# Binder substitutions at the surface of a YCII-related domain

The target is a YCII-related domain-containing protein from the fungal group leotiomyceta, and the sequence shown may be a single domain of it. The site comprises a helical stretch and a loop near the C terminus. Structures and outcomes are computed rather than measured, so every effect on binding is a prediction.

Target sequence: MATKYDWIVLIPDHKGALAKRIAARPDHLKGIASRIESGVWIMGGPTLDYPPIDGQEKAINGSCIVANAPSREEVMEEIRKDIYATSGVWNLEKITILPLMTAFRKGLPGSTY

Starting minibinder, 92 residues: GVVIESDKSNSTDFNDGIFVLFRDGDRVYLAFFIILSPDVAYVYDDEDDYLRRYRAEELDGGREYRLYDEDGDLVYVLYKDDDGEIYARKYR

Backbone model:
């Protein structure tokens, strides 16, 4: 039973990848749900150029994930399995992965802590 | 409570992930359902701004799924009609 650490992951999209991202989103969300269920993803969502504006398309530019895994290599393995990696949405050459000492974590509305 | 019926979804296979549109008065919003197993589902509903986990109950030989929140309240039902088209109901 390997010791697990938290990792913060920031993955920019390739320039012009939005159409691919939209098309791949169903498969991406299935993978996200599966990884939430297994516990390897513990927080995440799309990153934006600016906060959402009502009535406007969201300015999505990438993804943020907080992972819980034994190593950076295992985090990368899970990332490479995502349809966003295999379909060319994510620019993995520009990925940032840092170990994270999580000092606090507030639950989403409707969750219990 | 209020029950809101969706339009026809994008798929006839629960394994595909299910997009529906809900119409509530003048408001139209998109919801996306992921049935991971007979017991577990995830839903991204535009109204809620995040992906949420539900306890699923599979019925009628896999033709219907009832989704319950953490308090045990029924929130969604997904079901197939006689033509195999998938619809959803939202309970408010």
């Amino acid at each position: 039973m390997a010791t697990k650490y938290d990792w913060i992951v920031l993955i920019p999209d390739h320039k012009g990848a939005l159409a691919k991202r939209i098309a791949a989103r169903p498969d991406h969300l299935k993978g996200i749900a599966s990884r939430i269920e297994s516990g390897v993803w513990i927080m995440g969502g799309p990153t934006l150029d600016y906060p959402p504006i009502d009535g406007q398309e969201k300015a999505i530019n990438g993804s943020c994930i907080v992972a819980n895994a034994p190593s950076r290599e295992e985090v990368m393995e899970e990332i490479r399995k995502d349809i966003y990696a295999t379909s060319g949405v994510w620019n993995l050459e520009k990925i940032t992965i840092l170990p994270l000492m999580t000092a606090f974590r507030k639950g989403l509305p409707g969750s219990t802590y | 409570g209020v029950v809101i019926e969706s339009d026809k979804s994008n798929s006839t296979d629960f394994n595909d992930g299910i997009f529906v549109l809900f119409r509530d008065g003048d408001r139209v919003y998109l919801a996306f359902f992921i049935i991971l197993s007979p017991d577990v589902a995830y839903v991204y509903d535009d109204e809620d701004d995040y992906l949420r986990r539900y306890r699923a109950e599979e019925l009628d030989g896999g033709r219907e799924y009832r989704l319950y929140d953490e308090d045990g309240d029924l929130v969604y039902v997904l079901y197939k009609d006689d033509d195999g088209e998938i619809y959803a109901r939202k309970y408010r």

In the starting model, binder Phe19, Phe32, Ile34, Leu36, Tyr42 and Tyr44 lie along the target helix between Arg25 and Glu37. Binder Tyr42 and Arg53 make polar contacts with target Glu37, and binder Tyr50 reaches the target loop at Leu108 and Pro109. All substitutions are in the binder, and each round is built on and compared with the best design so far.

1. Gly17, a loop residue without steady target contact, changes to Pro. Predicted engagement of the target intensifies greatly, and the substitution is carried forward. Pro17 rests against target Pro26 and Lys30. Its ring probably helps by supplying nonpolar surface and restraining a flexible loop.

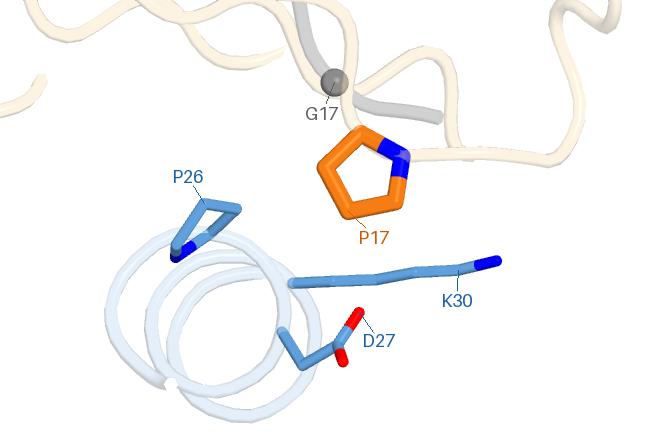
Gly17 to Pro, with the old residue in gray, the new one in orange, and target Pro26, Asp27 and Lys30 in blue. Here and below, any dashes link polar atoms that lie close in one sampled model; only those that persist from model to model count as bonds in the text.

2. Ile34 changes to Asp, Tyr50 to Ser and Glu70 to Thr. Ile34, on strand 3, covers target Leu29, Lys30 and Ala33; Tyr50, on strand 5, meets target Leu108 and Pro109; loop residue Glu70 hydrogen-bonds to target Thr112. The set seems to hurt predicted binding severely and is dropped. The binder shifts position, Asp34 pairs with target Arg25, and Ser50 and Thr70 make no lasting contact. A charge is probably ill suited to the nonpolar patch under position 34, though any of the substitutions may contribute.

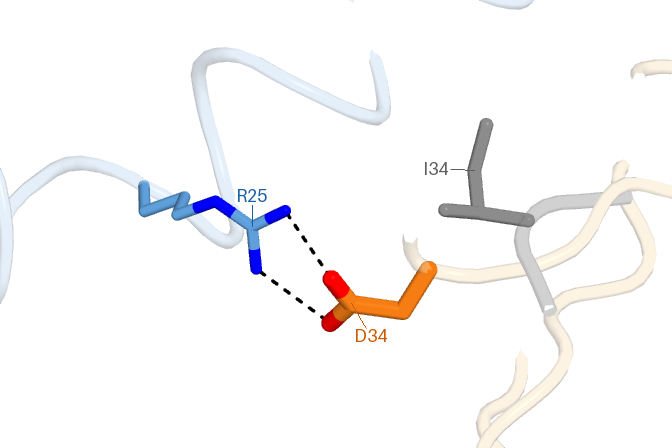
Ile34 to Asp beside target Arg25, with the old binder laid onto the new pose.

3. Pro17 changes to Ile, Tyr50 to Arg and Glu70 to Arg. The proline touches target Pro26 and Lys30, while the others hold the target loop. The variant is predicted to bind more weakly than the best design so far and is set aside. Ile17 keeps the proline's partners and adds target Asp27. Arg50 retains target Leu108 but loses the hydrogen bond to the Pro109 backbone, and Arg70 only grazes target Thr112. These losses, or a looser binder loop, may outweigh a new salt bridge from binder Asp46 to target Arg25.

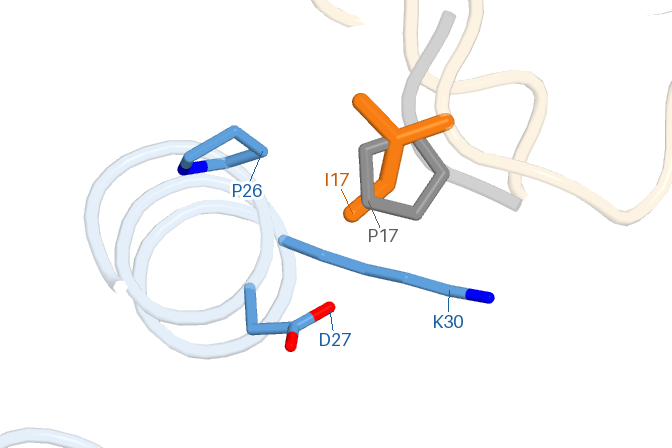
Pro17 to Ile, with target Pro26, Asp27 and Lys30.

4. Tyr50 changes to Pro and Gly61 to Asp. Tyr50 lies against target Leu108 and hydrogen-bonds to the Pro109 backbone, whereas loop residue Gly61 has no regular partner. Modelled engagement wanes, and neither substitution is kept. Pro50 still touches target Leu108 but lacks the hydrogen bond, and Asp61 stays off the interface. Losing the aromatic side chain or placing proline in a strand could explain the decline.

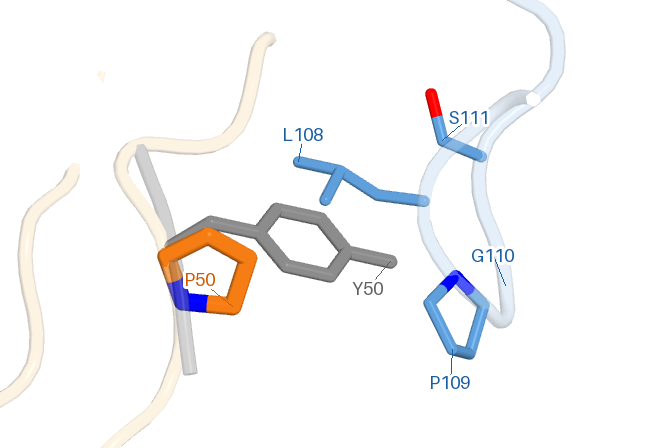
Tyr50 to Pro beside target Leu108 through Ser111.

5. Arg53 changes to Tyr and Glu70 to Thr. Arg53, on strand 5, forms a salt bridge with target Glu37, and Glu70 hydrogen-bonds to target Thr112. The pair appears very damaging to computed binding and is discarded. No reliable bound arrangement emerges, so new contacts cannot be assigned. Tyrosine cannot replace the positive charge facing target Glu37, which is one plausible cause.

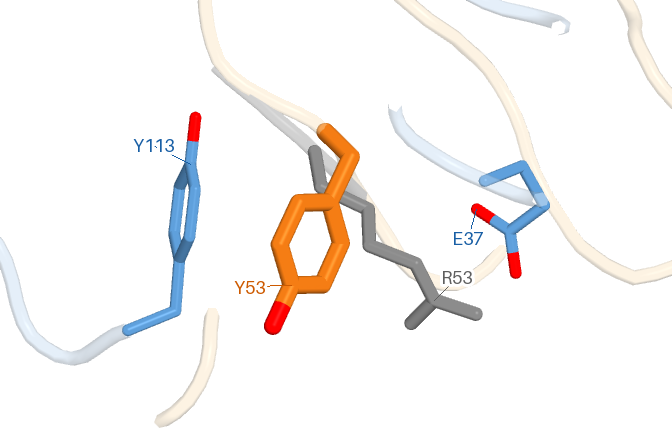
Arg53 to Tyr near target Glu37 and Tyr113, overlaid on the earlier pose.

6. Asn15 changes to Ile, Leu36 to Tyr and Leu51 to Glu. The loop backbone at Asn15 hydrogen-bonds to target Lys30; Leu36, on strand 3, contacts target Ala33, Ser34 and Glu37; Leu51, on strand 5, skims target Ile32 and Ile36. The variant is expected to be a much weaker binder and is not retained. Its placement is uncertain. Tyr36 may crowd the helix, and Glu51 would bring charge toward nonpolar side chains.

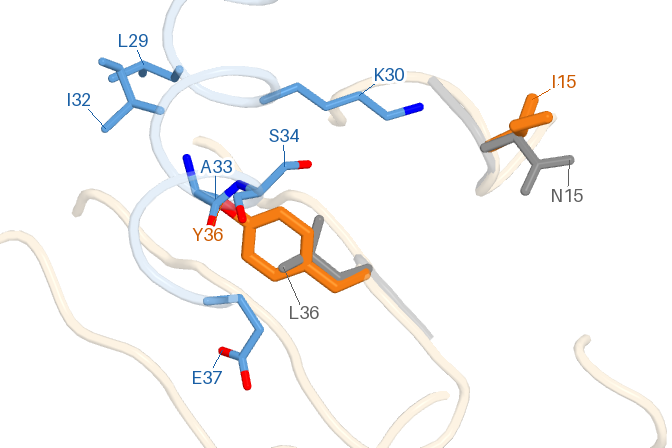
Leu36 to Tyr and Asn15 to Ile, overlaid on the earlier pose, with target Lys30, Ala33, Ser34 and Glu37.

7. Phe19 changes to Trp and Ile34 to Lys. Phe19, on strand 2, leans on target Pro26, and Ile34 sits over target Leu29, Lys30 and Ala33. Predicted engagement falls sharply, and both substitutions are dropped. The model yields no dependable complex. As in round 2, position 34 receives a charge, now of the opposite sign, which suggests that it needs a nonpolar residue. The bulk of Trp19 may also interfere.

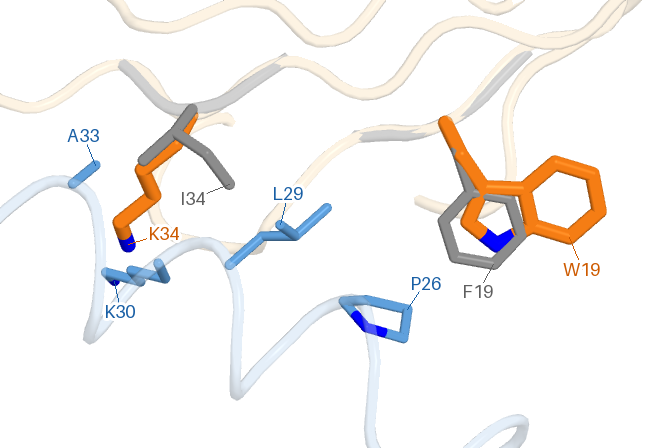
Ile34 to Lys and Phe19 to Trp, overlaid on the earlier pose, with target Pro26, Leu29, Lys30 and Ala33.

8. Ile34 changes to Tyr, Leu36 to Val and Tyr42 to Leu. All three surround target Ala33, and Tyr42, on strand 4, also touches target Ile36 and hydrogen-bonds to Glu37. The combination seems to hurt modelled binding badly and is set aside. The binder has no well-defined position. Because alanine is small, its partners must approach the helix closely, and reshaping them together probably spoils the fit. Leu42 also lacks a hydroxyl.

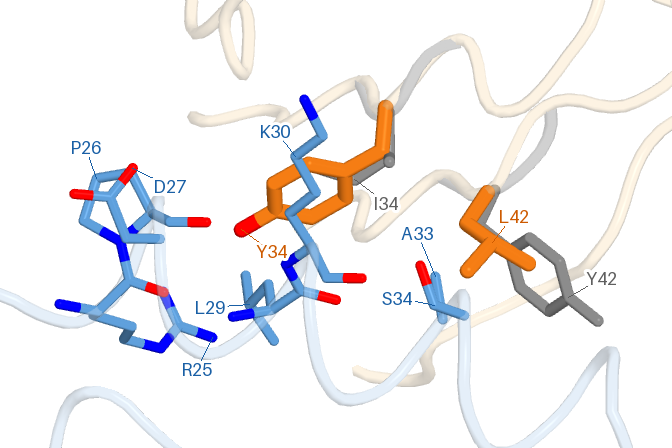
Tyr42 to Leu and Ile34 to Tyr, overlaid on the earlier pose, with target residues including Leu29, Lys30 and Ala33.

9. Phe32 changes to Trp, Ile34 to Gln and Leu36 to Val, all on strand 3. Phe32 covers target Arg25, Pro26 and Leu29, and the others continue along the helix to target Glu37. Carrying these substitutions, the binder is predicted to be far weaker, and none is kept. Its contacts cannot be read with confidence. Added bulk, added polarity and shortened reach may each disrupt this nonpolar row.

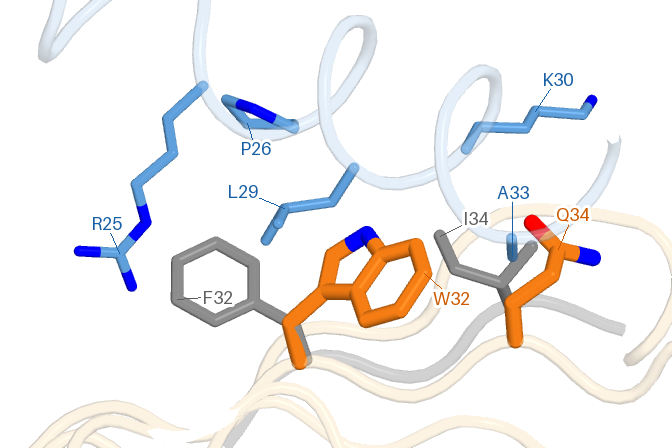
Phe32 to Trp and Ile34 to Gln, with target Arg25, Pro26, Leu29, Lys30 and Ala33.

10. Phe32 changes to Leu and Arg53 to His. The old residues hold opposite ends of the helical site, around target Pro26 and at target Glu37. Computed engagement wanes steeply, and the pair is discarded. No trustworthy pose results. Leucine offers less flat surface than phenylalanine, and histidine is shorter than arginine and mostly neutral, so both ends may loosen.

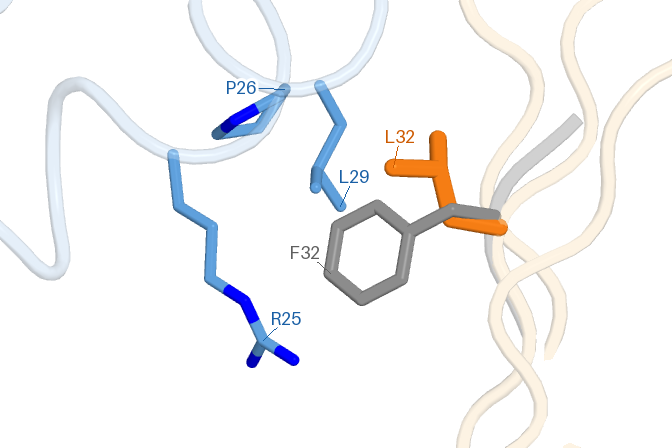
Phe32 to Leu, with target Arg25, Pro26 and Leu29.

11. Phe32 changes to Leu, Tyr44 to Gln and Arg53 to Met. Tyr44, on strand 4, brushes target Arg25 and Leu29, which Phe32 also contacts, while Arg53 pairs with target Glu37. This set looks very harmful to predicted binding and is dropped. The complex is again unresolved. Every replacement of Arg53 removes its charge and accompanies a large decline, which implicates the salt bridge without isolating it.

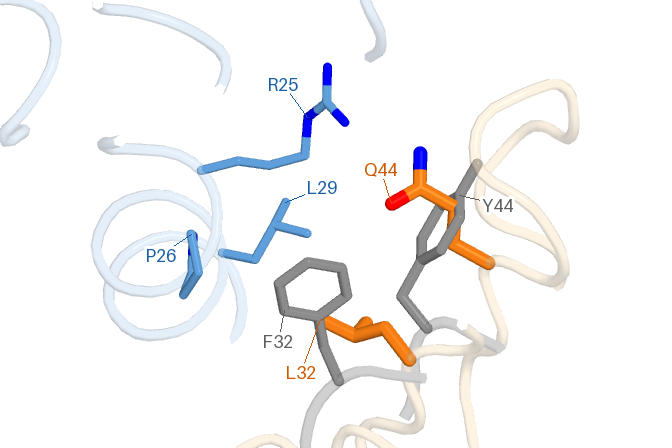
Phe32 to Leu and Tyr44 to Gln, with target Arg25, Pro26 and Leu29.

12. Phe19 changes to Thr and Leu51 to Ile. Phe19 rests on target Pro26, and Leu51 only just reaches target Ile32 and Ile36. The variant is predicted to bind more strongly than the best design so far, and both substitutions are carried forward. Thr19 largely releases target Pro26, while Ile51 settles against target Ile36. Binder Tyr44 now packs against target Arg25 and Leu29, and binder Asp46 forms a salt bridge with that arginine, although binder Tyr50 loses its hydrogen bond. Better seating on the helix may be responsible, but the same gains at Tyr44 and Asp46 do not suffice in round 3.

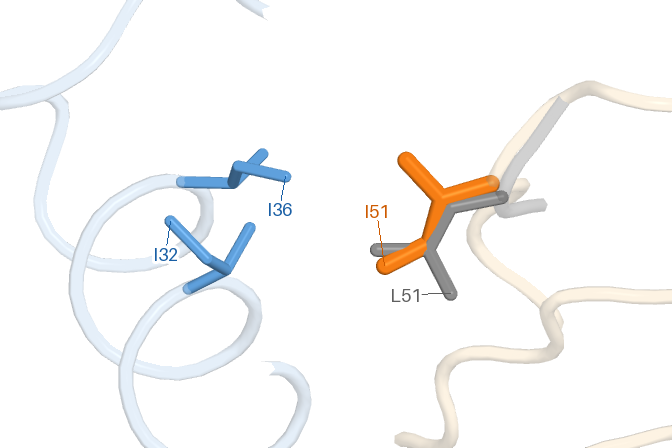
Leu51 to Ile, with target Ile32 and Ile36.

13. Pro17 changes to Trp, Val40 to Arg and Tyr42 to Met. Pro17 contacts target Pro26 and Lys30; Val40, on strand 4, grazes target Glu37; Tyr42 covers target Ala33 and Ile36 and hydrogen-bonds to the side chain and backbone of Glu37. Predicted engagement drops greatly, and the variant is set aside. It cannot be placed reliably. Losing the proline favored in round 1 and the tyrosine's hydrogen bonds plausibly contributes.

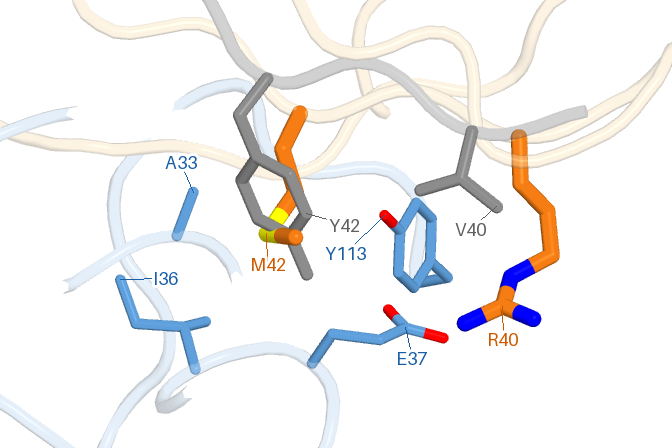
Tyr42 to Met and Val40 to Arg, with target Ala33, Ile36, Glu37 and Tyr113.

14. Phe32 changes to Tyr, Asp46 to Glu and Ile51 to Leu. Phe32 covers target Arg25, Pro26 and Leu29, loop residue Asp46 pairs with target Arg25, and Ile51 touches target Ile36. The set seems to help modelled binding and is carried forward. Tyr32 preserves the ring's packing and adds a hydrogen bond to target Arg25, Glu46 maintains the salt bridge, and Leu51 meets target Ile32. Fuller polar pairing with the arginine is a likely reason, though no substitution is tested alone.

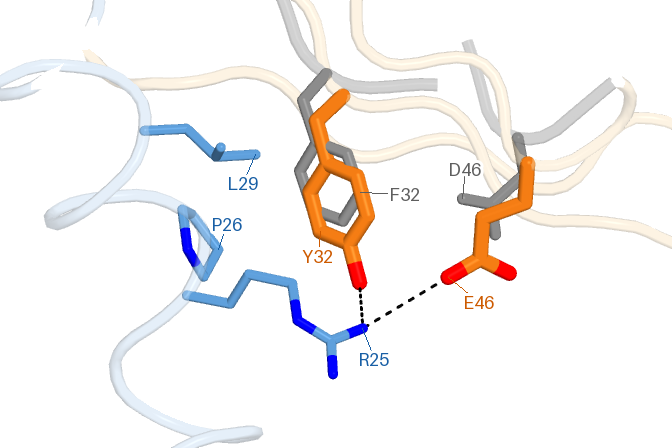
Phe32 to Tyr and Asp46 to Glu, with target Arg25, Pro26 and Leu29.

15. Tyr44, which now rests on target Leu29, changes to Arg. The binder is expected to be far weaker than the best design so far, and tyrosine stays. Arg44 still touches target Leu29 but puts a positive charge close to target Arg25. Repulsion is the probable cause, and it may disturb the neighboring contacts of binder Tyr32 and Glu46.

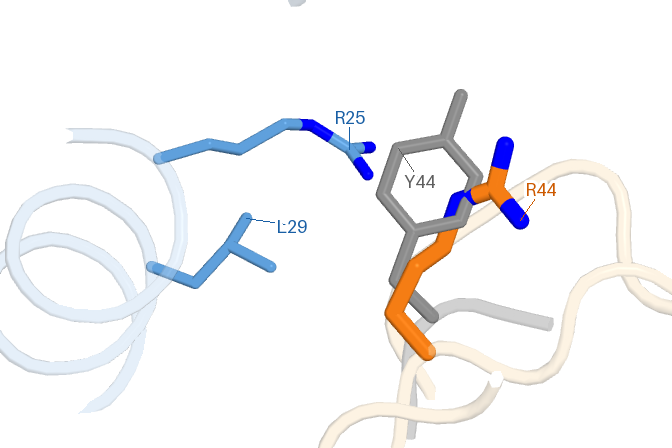
Tyr44 to Arg, with target Arg25 and Leu29.

16. Asn15 changes to Asp and Arg52 to Leu. The Asn15 backbone hydrogen-bonds to target Lys30, and Arg52, on strand 5, to the backbone of target Pro109. Predicted engagement persists essentially unchanged, and the pair is not adopted. Asp15 keeps the backbone bond, Leu52 lightly brushes target Leu108, Ser111 and Tyr113, and binder Val40 gains contact with target Glu37. The Arg52 hydrogen bond appears either dispensable or compensated.

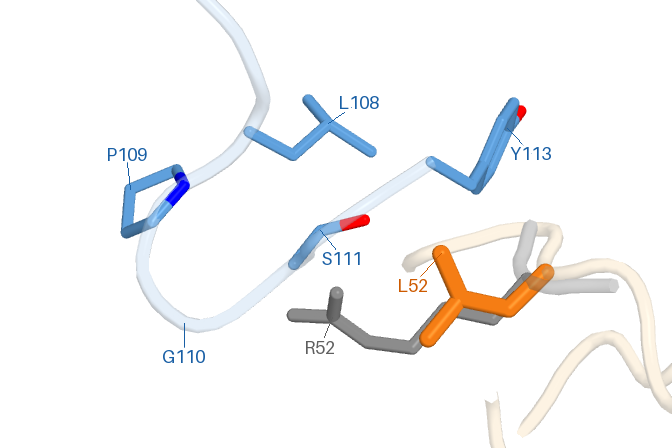
Arg52 to Leu, with target Leu108 through Ser111 and Tyr113.

17. Glu70, which lies against target Thr112 and hydrogen-bonds to its side chain and backbone, changes to His. The substitution seems neutral for computed binding and is not kept. His70 retains the packing without the hydrogen bonds, suggesting that they add little, perhaps because water competes for them.

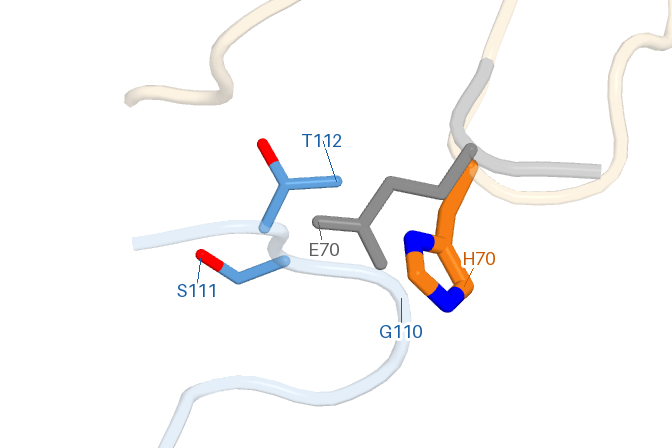
Glu70 to His, with target Gly110, Ser111 and Thr112.

The best design overall comes from round 14 and is predicted to bind far better than the start. It carries Gly17 to Pro, Phe19 to Thr, Phe32 to Tyr and Asp46 to Glu, with position 51 back at leucine.

Final sequence: GVVIESDKSNSTDFNDPITVLFRDGDRVYLAYFIILSPDVAYVYDEEDDYLRRYRAEELDGGREYRLYDEDGDLVYVLYKDDDGEIYARKYR

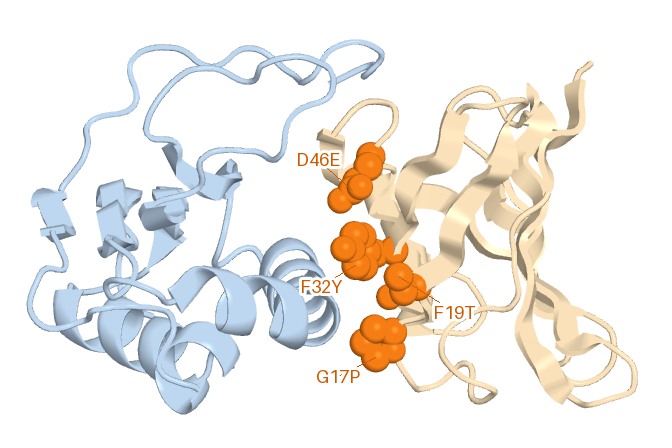
The final complex, with the target in pale blue, the binder in pale orange, and side chains that differ from the start as orange spheres.

The predictions favor a binder that lays nonpolar side chains along the target helix and complements the charge at each end. Binder Pro17, against target Pro26 and Lys30, is the only gain isolated by a single substitution. Binder Ile34 and Leu36 suit the patch around target Leu29 and Ala33, and leucine or isoleucine serves at binder position 51. Target Arg25 is best met by binder Tyr32 and an acid at position 46, and target Glu37 by binder Tyr42 and Arg53, although this evidence comes from combined substitutions. At the target loop, the models prefer to keep binder Tyr50, while binder positions 52 and 70 tolerate the changes tried.

The predictions most directly disfavor a positive charge at binder position 44, beside target Arg25. Less directly, they argue against charged, polar or bulky residues at binder position 34, and against removing the ring at 32, the hydroxyl at 42 or the charge at 53.